The binder covered a mostly helical, hydrophobic surface of the SigmaK-factor processing regulatory protein BofA from Lachnospiraceae. Leucine, isoleucine, alanine and aromatic side chains made up much of this surface, with a few polar and charged residues among them. Every structure and binding outcome described here was computed rather than measured.

Target sequence: MEKLINICMRSILGIIAMYFINSALEKAGISLGVGINMFTVLTSGILGFPGLLALYGIGVYRFL

Starting sequence of the 90-residue minibinder: PAALIARSIRFLTRVLARIRRKAEEHAGPSPEARMKEQLAENAVETITGAHIIVVGILILAGVPNAEEVLDDFEEGIENIADNVIDIIDA

Predicted starting complex, target first:
């Protein structure tokens, strides 16, 4: 139960963070294609910061 | 770019200190206190990571409106921090 709650907390924080990151990048004219969906939310929730970094790193890689 | 990084560090230090201080007020050996500590730690990591990602990408892309973008982003970070603090205080 405690681990599930922790994953939920990280997922919610990740969703909010991804929204703000995507919004900021779009304002700058940058679109990496990192969407908010079940995979990205779960990745962020389970992995936390490393998950967010991986998602956006993949986005940067695709633009290279 | 150095100015953006310095500004970012100051902002992050302020926000993270607020979250840590609030978590410290509720620290204890109880399961509830442990859960609030986990929330604070998760929030610190998420906020730090998100901020670093945005700043790094803005610098790499070299956009002319980086300051405006960062202003909006930091506003969002404060909303996240406020929500985290509200949960800890509950």

The binder met the target through its second and third helices and the loop between them. Each variant was made from the incumbent, the best design up to that point, and compared with it.

The first variant combined Q38S, T46V and G49I in helix 2. Binder Gln38 had grazed target Glu2, Asn6 and Met9, Thr46 had rested on target Leu13, and Gly49 had skimmed target Phe49. The predicted effect was negative. Val46 kept its partner and Ile49 pressed against target Phe49, while Ser38 hydrogen-bonded to target Asn6 and binder Asn42 stopped doing so. Binder Phe73 also lost target Ile21, suggesting that the added bulk had shifted the binder.

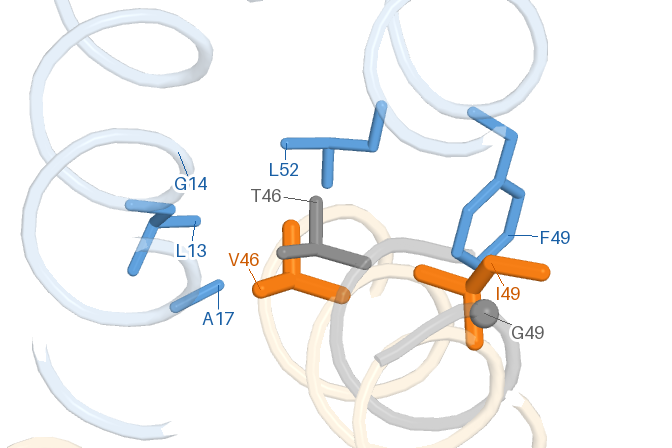
T46V and G49I near target Leu13 and Phe49, with old side chains gray, new ones orange and target residues blue. In every panel, a dashed line is a polar contact in that particular model; the text counts only contacts that most of the models share.

N42Q and H51Y followed in the same helix. Binder Asn42 had hydrogen-bonded to target Asn6 and leaned on Arg10, whereas His51 had no lasting partner. The pair was predicted to diminish binding. Gln42 kept the hydrogen bond but traded target Arg10 for Met9, so the longer amide may have fitted less well. Tyr51 stayed off the target, though an effect on the fold remained possible.

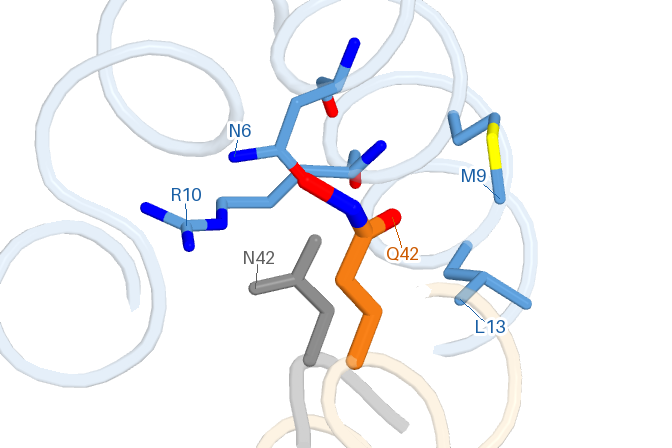
N42Q beside target Asn6, Met9 and Arg10.

K22R in helix 1 and L60K in helix 2 replaced two residues without steady target contacts. This variant was predicted to boost binding and became the incumbent. Lys60 reached target Val60, binder Gln38 settled against target Met9, and Arg22 remained outside the interface. Lysine's hydrocarbon stem can cover a hydrophobic edge while its charge stays in water, which may have helped.

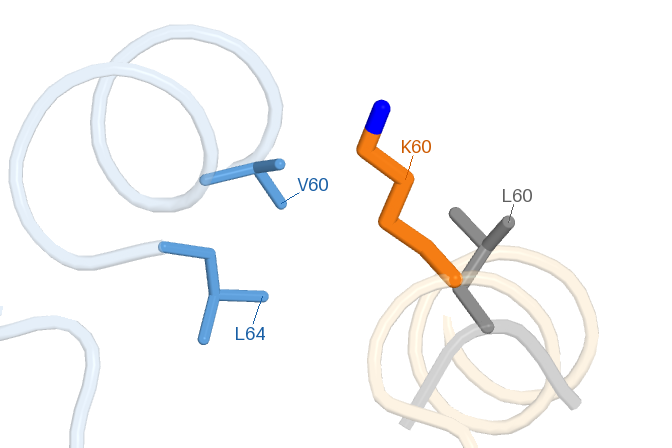
L60K near target Val60 and Leu64.

I57M and F73D altered both contacting helices. Binder Ile57 had touched target Leu25, Tyr56 and Val60, and Phe73 had covered target Phe20, Ile21 and Ala24. The predicted effect was strongly negative, and the binder could no longer be placed reliably. Burying aspartate's charge against a nonpolar patch was a plausible cause, although it was not separated from the methionine.

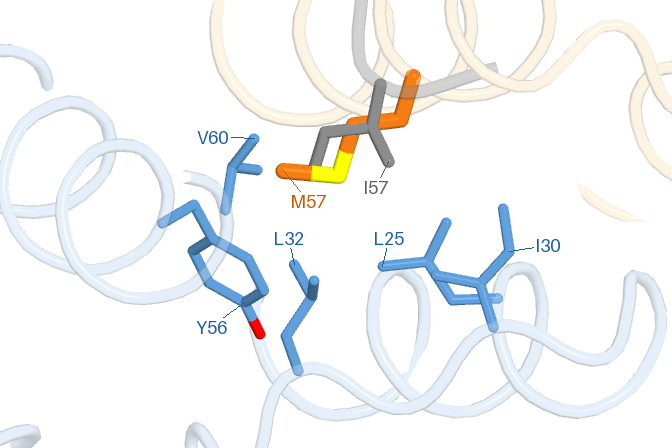
I57M among target Leu25, Tyr56 and Val60.

The next variant carried L16T, M35L and I57T. Of the old residues, only Ile57 had held steady contacts, with target Leu25, Tyr56 and Val60. The predicted effect was positive, and all three replacements were kept. Leu35, in helix 2, engaged target Ile5 and Met9. Thr57 exchanged target Tyr56 for Ile30, and binder Lys60 and Ala61 reached target Leu64. Wider hydrophobic coverage at both ends of the helix probably contributed.

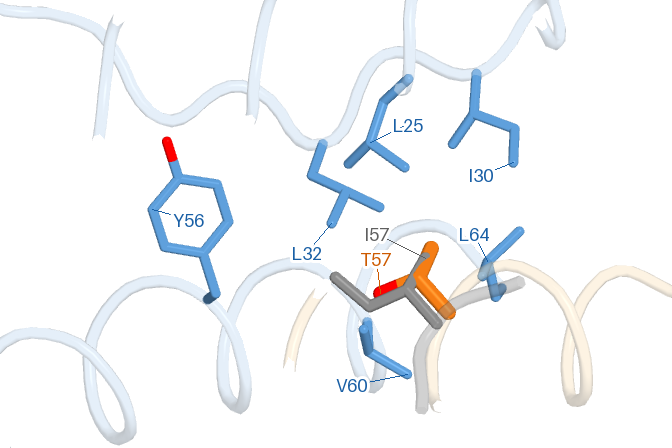
I57T with target Leu25, Ile30, Tyr56 and Val60.

T57L, A61Y, V63M and I80L were then tried together. Binder Thr57 had contacted target Leu25, Ile30 and Val60, and Ala61 target Ile30 and Leu64. Val63, in the loop, had met target Ala28, and Ile80, in helix 3, target Ile16 and Phe20. Binding was predicted to diminish sharply. Met63 added target Ile30, but Leu57 retained only target Leu25, Tyr61 only Ile30 and Leu80 only Ile16. Binder Lys60 also lost target Leu64, as though larger side chains had propped this end away.

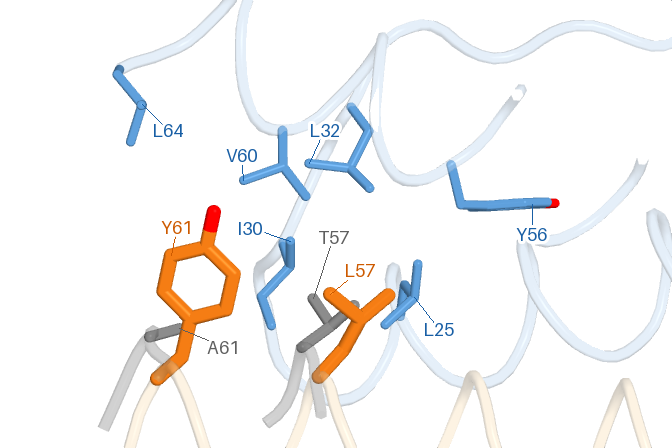
T57L and A61Y near target Leu25, Ile30 and Leu64.

Another variant brought R34Y, I53G and I77F. Binder Arg34 had formed a salt bridge with target Glu2, Ile53 had nestled among target Ile21, Leu52, Leu53 and Tyr56, and Ile77 had lacked a regular partner. The predicted effect was severely negative. No dependable arrangement of the complex emerged. Glycine probably left a central cavity and loosened helix 2, though the other replacements may also have hurt.

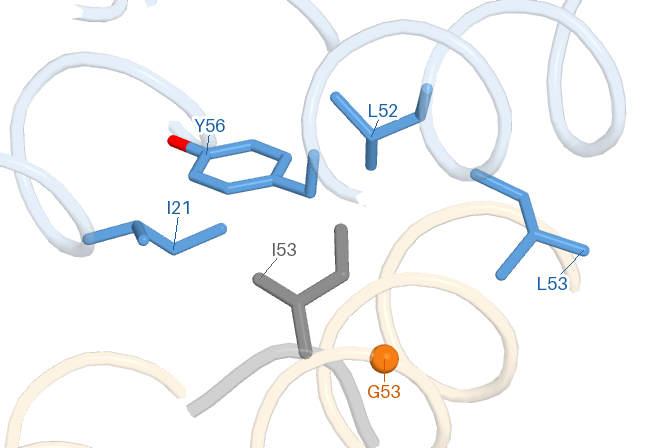
I53G among target Ile21, Leu52, Leu53 and Tyr56.

G49A and V63P changed helix 2 and the following loop. Binder Gly49 had brushed target Phe49 and Leu53, while Val63 had rested on target Ala28. Predicted to boost binding, both replacements entered the incumbent. Ala49 turned those glancing contacts into packing, Pro63 kept target Ala28, and binder Asn65 gained a hydrogen bond to the backbone of target Lys27. A methyl group may have filled a gap too shallow for the earlier isoleucine, while proline may have steadied the loop.

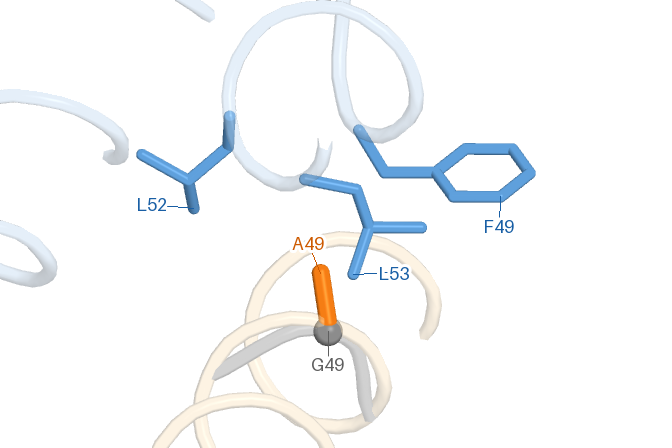
G49A facing target Phe49, Leu52 and Leu53.

I52F, F73L and I85E came next. Binder Ile52 had lightly touched target Leu53, Phe73 had covered target Phe20, Ile21 and Ala24, and Ile85 had made no steady contact. Their predicted effect was negative. Phe52 lay against target Leu53 and binder Asp72 against target Lys27, but Leu73 lost target Ile21, and Glu85 found no partner. These mixed changes did not identify a cause.

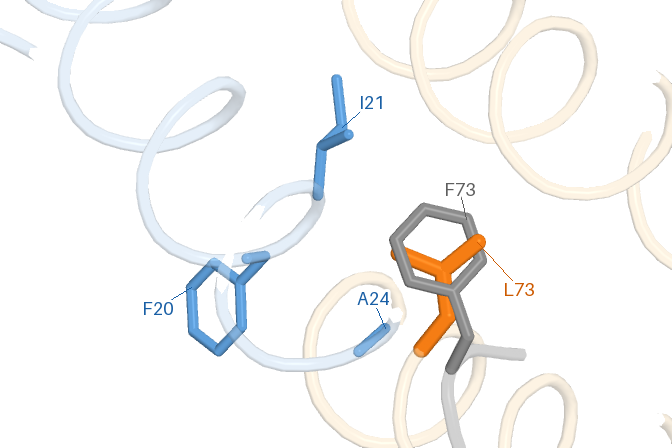
F73L opposite target Phe20, Ile21 and Ala24.

D72E and N79I both lay in helix 3, where Asp72 had formed a salt bridge with target Lys27 and Asn79 had no persistent contact. Predicted binding was essentially unchanged, so the incumbent stayed. Glu72 preserved the bridge and also lay along the lysine, binder Leu35 picked up target Ile5, and Ile79 remained unengaged. Keeping the same charge presumably left the interaction much as it was.

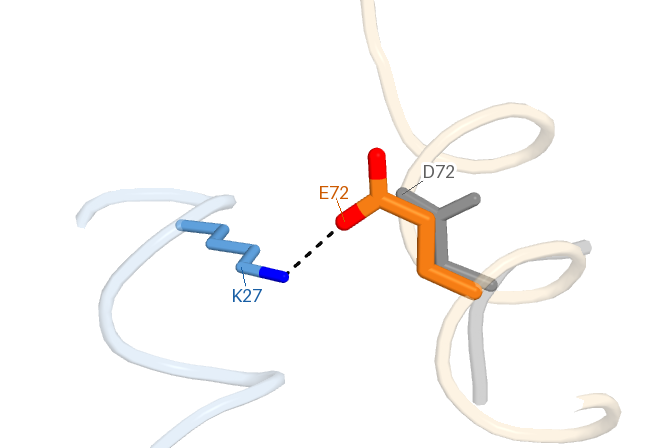
D72E beside target Lys27.

R34K, Q38K and L58A returned to helix 2. In this incumbent, Arg34 had only grazed target Glu2, Gln38 had rested on target Met9, and Leu58 had skimmed target Ala28 and Ile30. The combination was predicted to diminish binding greatly. Lys38 kept its partner, but Lys34 and Ala58 had none, and binder Glu45 and Ala49 lost target Phe49 and Leu53, respectively. Those distant losses suggested a shifted helix, perhaps because Leu58 had supported the binder's own fold.

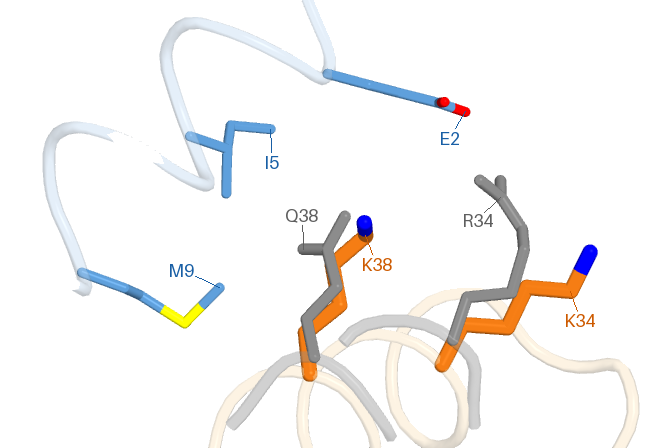
Q38K and R34K near target Glu2, Ile5 and Met9.

A6E, in helix 1, was then combined with D72E, F73L and N79I. Binder Ala6 and Asn79 had lacked steady contacts, Asp72 had paired with target Lys27, and Phe73 had covered target Phe20, Ile21 and Ala24. The predicted effect was positive, and all four were carried forward. Glu72 lay against target Ala24 and Lys27 without the salt bridge, Leu73 held target Phe20 and Ile21, and Ile79 brushed target Phe20. Binder Ala43, Asn65 and Val69 gained target Leu13, Ala28 and Leu25, respectively, while Glu6 stayed clear. The smaller leucine may have allowed closer seating, but it had also appeared in a losing variant, so any benefit could have depended on its companions.

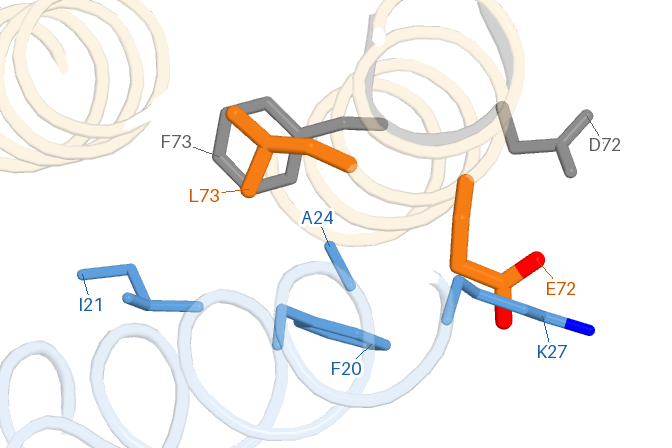
F73L and D72E with target Phe20, Ile21, Ala24 and Lys27.

K60T and V69Y replaced the lysine that had touched target Leu64 and the helix 3 valine that had sat among target Ala24, Leu25, Lys27 and Ala28. Binding was predicted to diminish steeply. The modelled complex was too uncertain to assign contacts, but tyrosine was plausibly too large for the valine's niche.

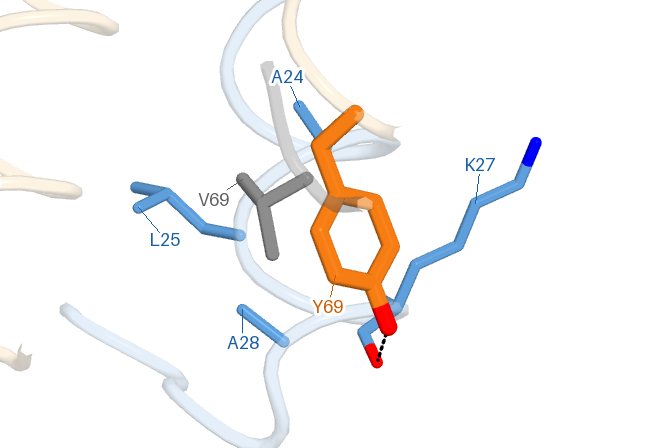
V69Y among target Ala24, Leu25, Lys27 and Ala28.

In helix 2, L39H and V54I changed residues that had rested on target Met9 and Ile21, respectively. The predicted effect was heavily negative. His39 scarcely reached target Met9, while Ile54 spread across target Phe20, Ile21 and Ala24. Other contacts appeared, including a salt bridge from binder Glu72 to target Lys27, but the recent gains at binder Ala43, Asn65 and Val69 vanished. Polar histidine may have covered methionine poorly, or isoleucine may have wedged the helices apart.

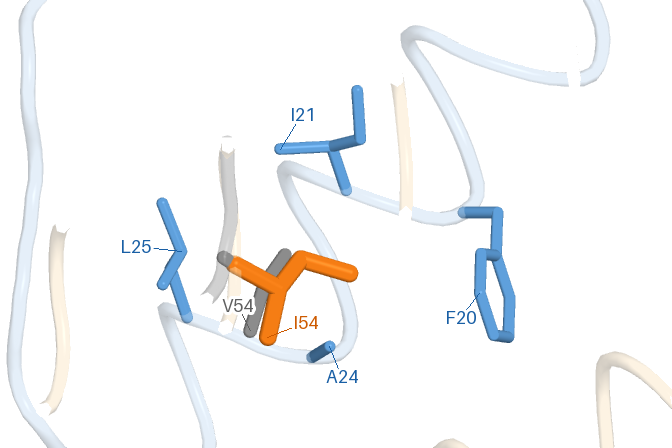
V54I near target Phe20, Ile21, Ala24 and Leu25.

T57I, K60L, P63V and L73F restored four starting residues. In the incumbent, Thr57 had contacted target Leu25, Ile30 and Leu32, Lys60 target Leu64, Pro63 target Ala28, and Leu73 target Phe20 and Ile21. Reverting them was predicted to diminish binding greatly. Ile57 swapped target Leu32 for Val60, Leu60 disengaged, Val63 kept its partner and Phe73 regained target Ala24. Although binder Glu72 formed its salt bridge, Ala43, Glu45 and Ala49 each lost packing, suggesting that the replaced residues had jointly helped seat helix 2.

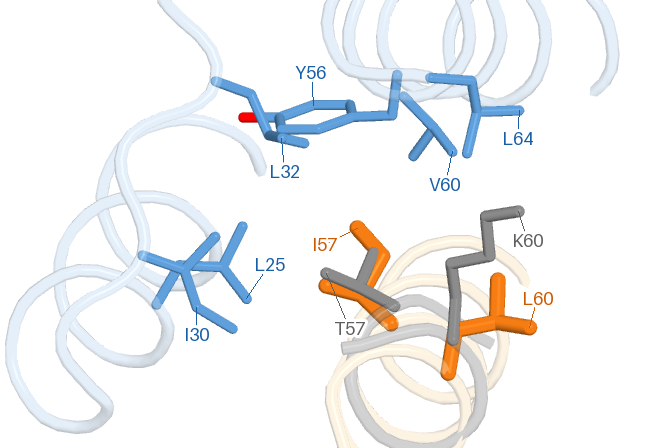
T57I and K60L near target Leu25, Ile30, Leu32, Val60 and Leu64.

K60M and V69F again replaced the binder's partner for target Leu64 and its valine among target Ala24, Leu25, Lys27 and Ala28. The predicted effect was strongly negative, with no trustworthy placement of the binder. The resemblance to the tyrosine variant pointed to crowding by an aromatic ring, although both variants had also removed binder Lys60.

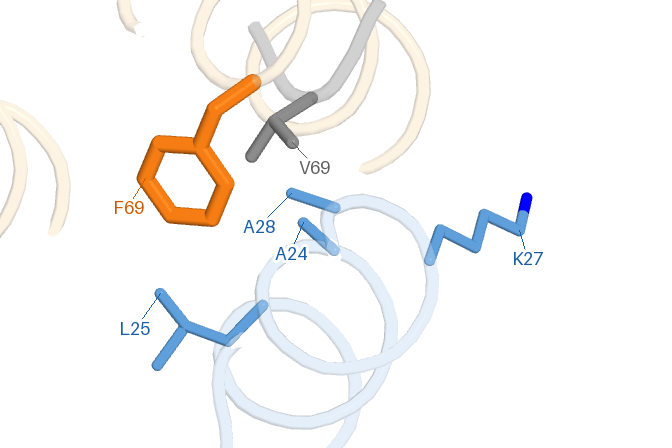
V69F facing target Ala24, Leu25, Lys27 and Ala28.

The best design overall was the variant that added A6E, D72E, F73L and N79I to the retained K22R, L60K, L16T, M35L, I57T, G49A and V63P. Its predicted binding was far better than that of the starting design, and its interface was modelled with confidence.

Final sequence: PAALIERSIRFLTRVTARIRRRAEEHAGPSPEARLKEQLAENAVETITAAHIIVVGTLIKAGPPNAEEVLDELEEGIEIIADNVIDIIDA

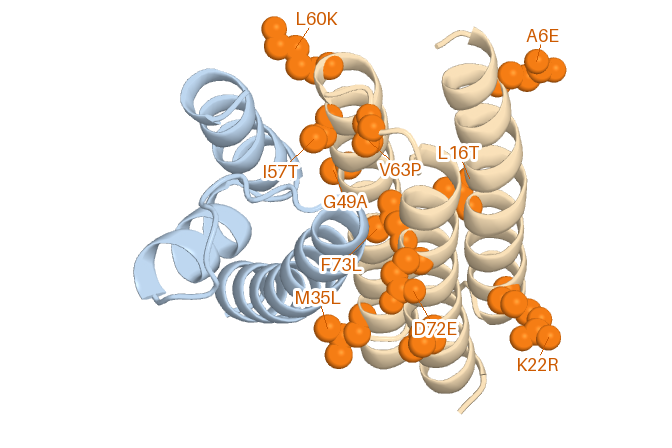
The whole final complex, with the target pale blue, the binder pale orange and side chains that differ from the start as orange spheres.

Taken together, the predictions favored broad hydrophobic coverage by modestly sized side chains, though no replacement was tested alone. Along helix 2, that meant leucines at binder positions 35 and 39 for target Met9, alanine at 49 beside target Leu53, and isoleucine at 53 among target Ile21, Leu52, Leu53 and Tyr56. Compact Val54, Thr57 and Ala61 continued the binder's face, with Lys60 reaching target Leu64. Beyond Pro63, the favored binder placed a small branched Val69 beside target Ala24 and Ala28, and aliphatic Leu73 and Ile80 around target Phe20. Binder Asn42 and Asn65 supplied hydrogen bonds to target Asn6 and the Lys27 backbone, while a salt bridge to that lysine appeared dispensable. The predictions disfavored variants with aromatic rings at binder position 69, extra bulk at 54, 57 or 61, isoleucine at 49, truncation at 53 or 58, histidine at 39, or a negative charge at 73.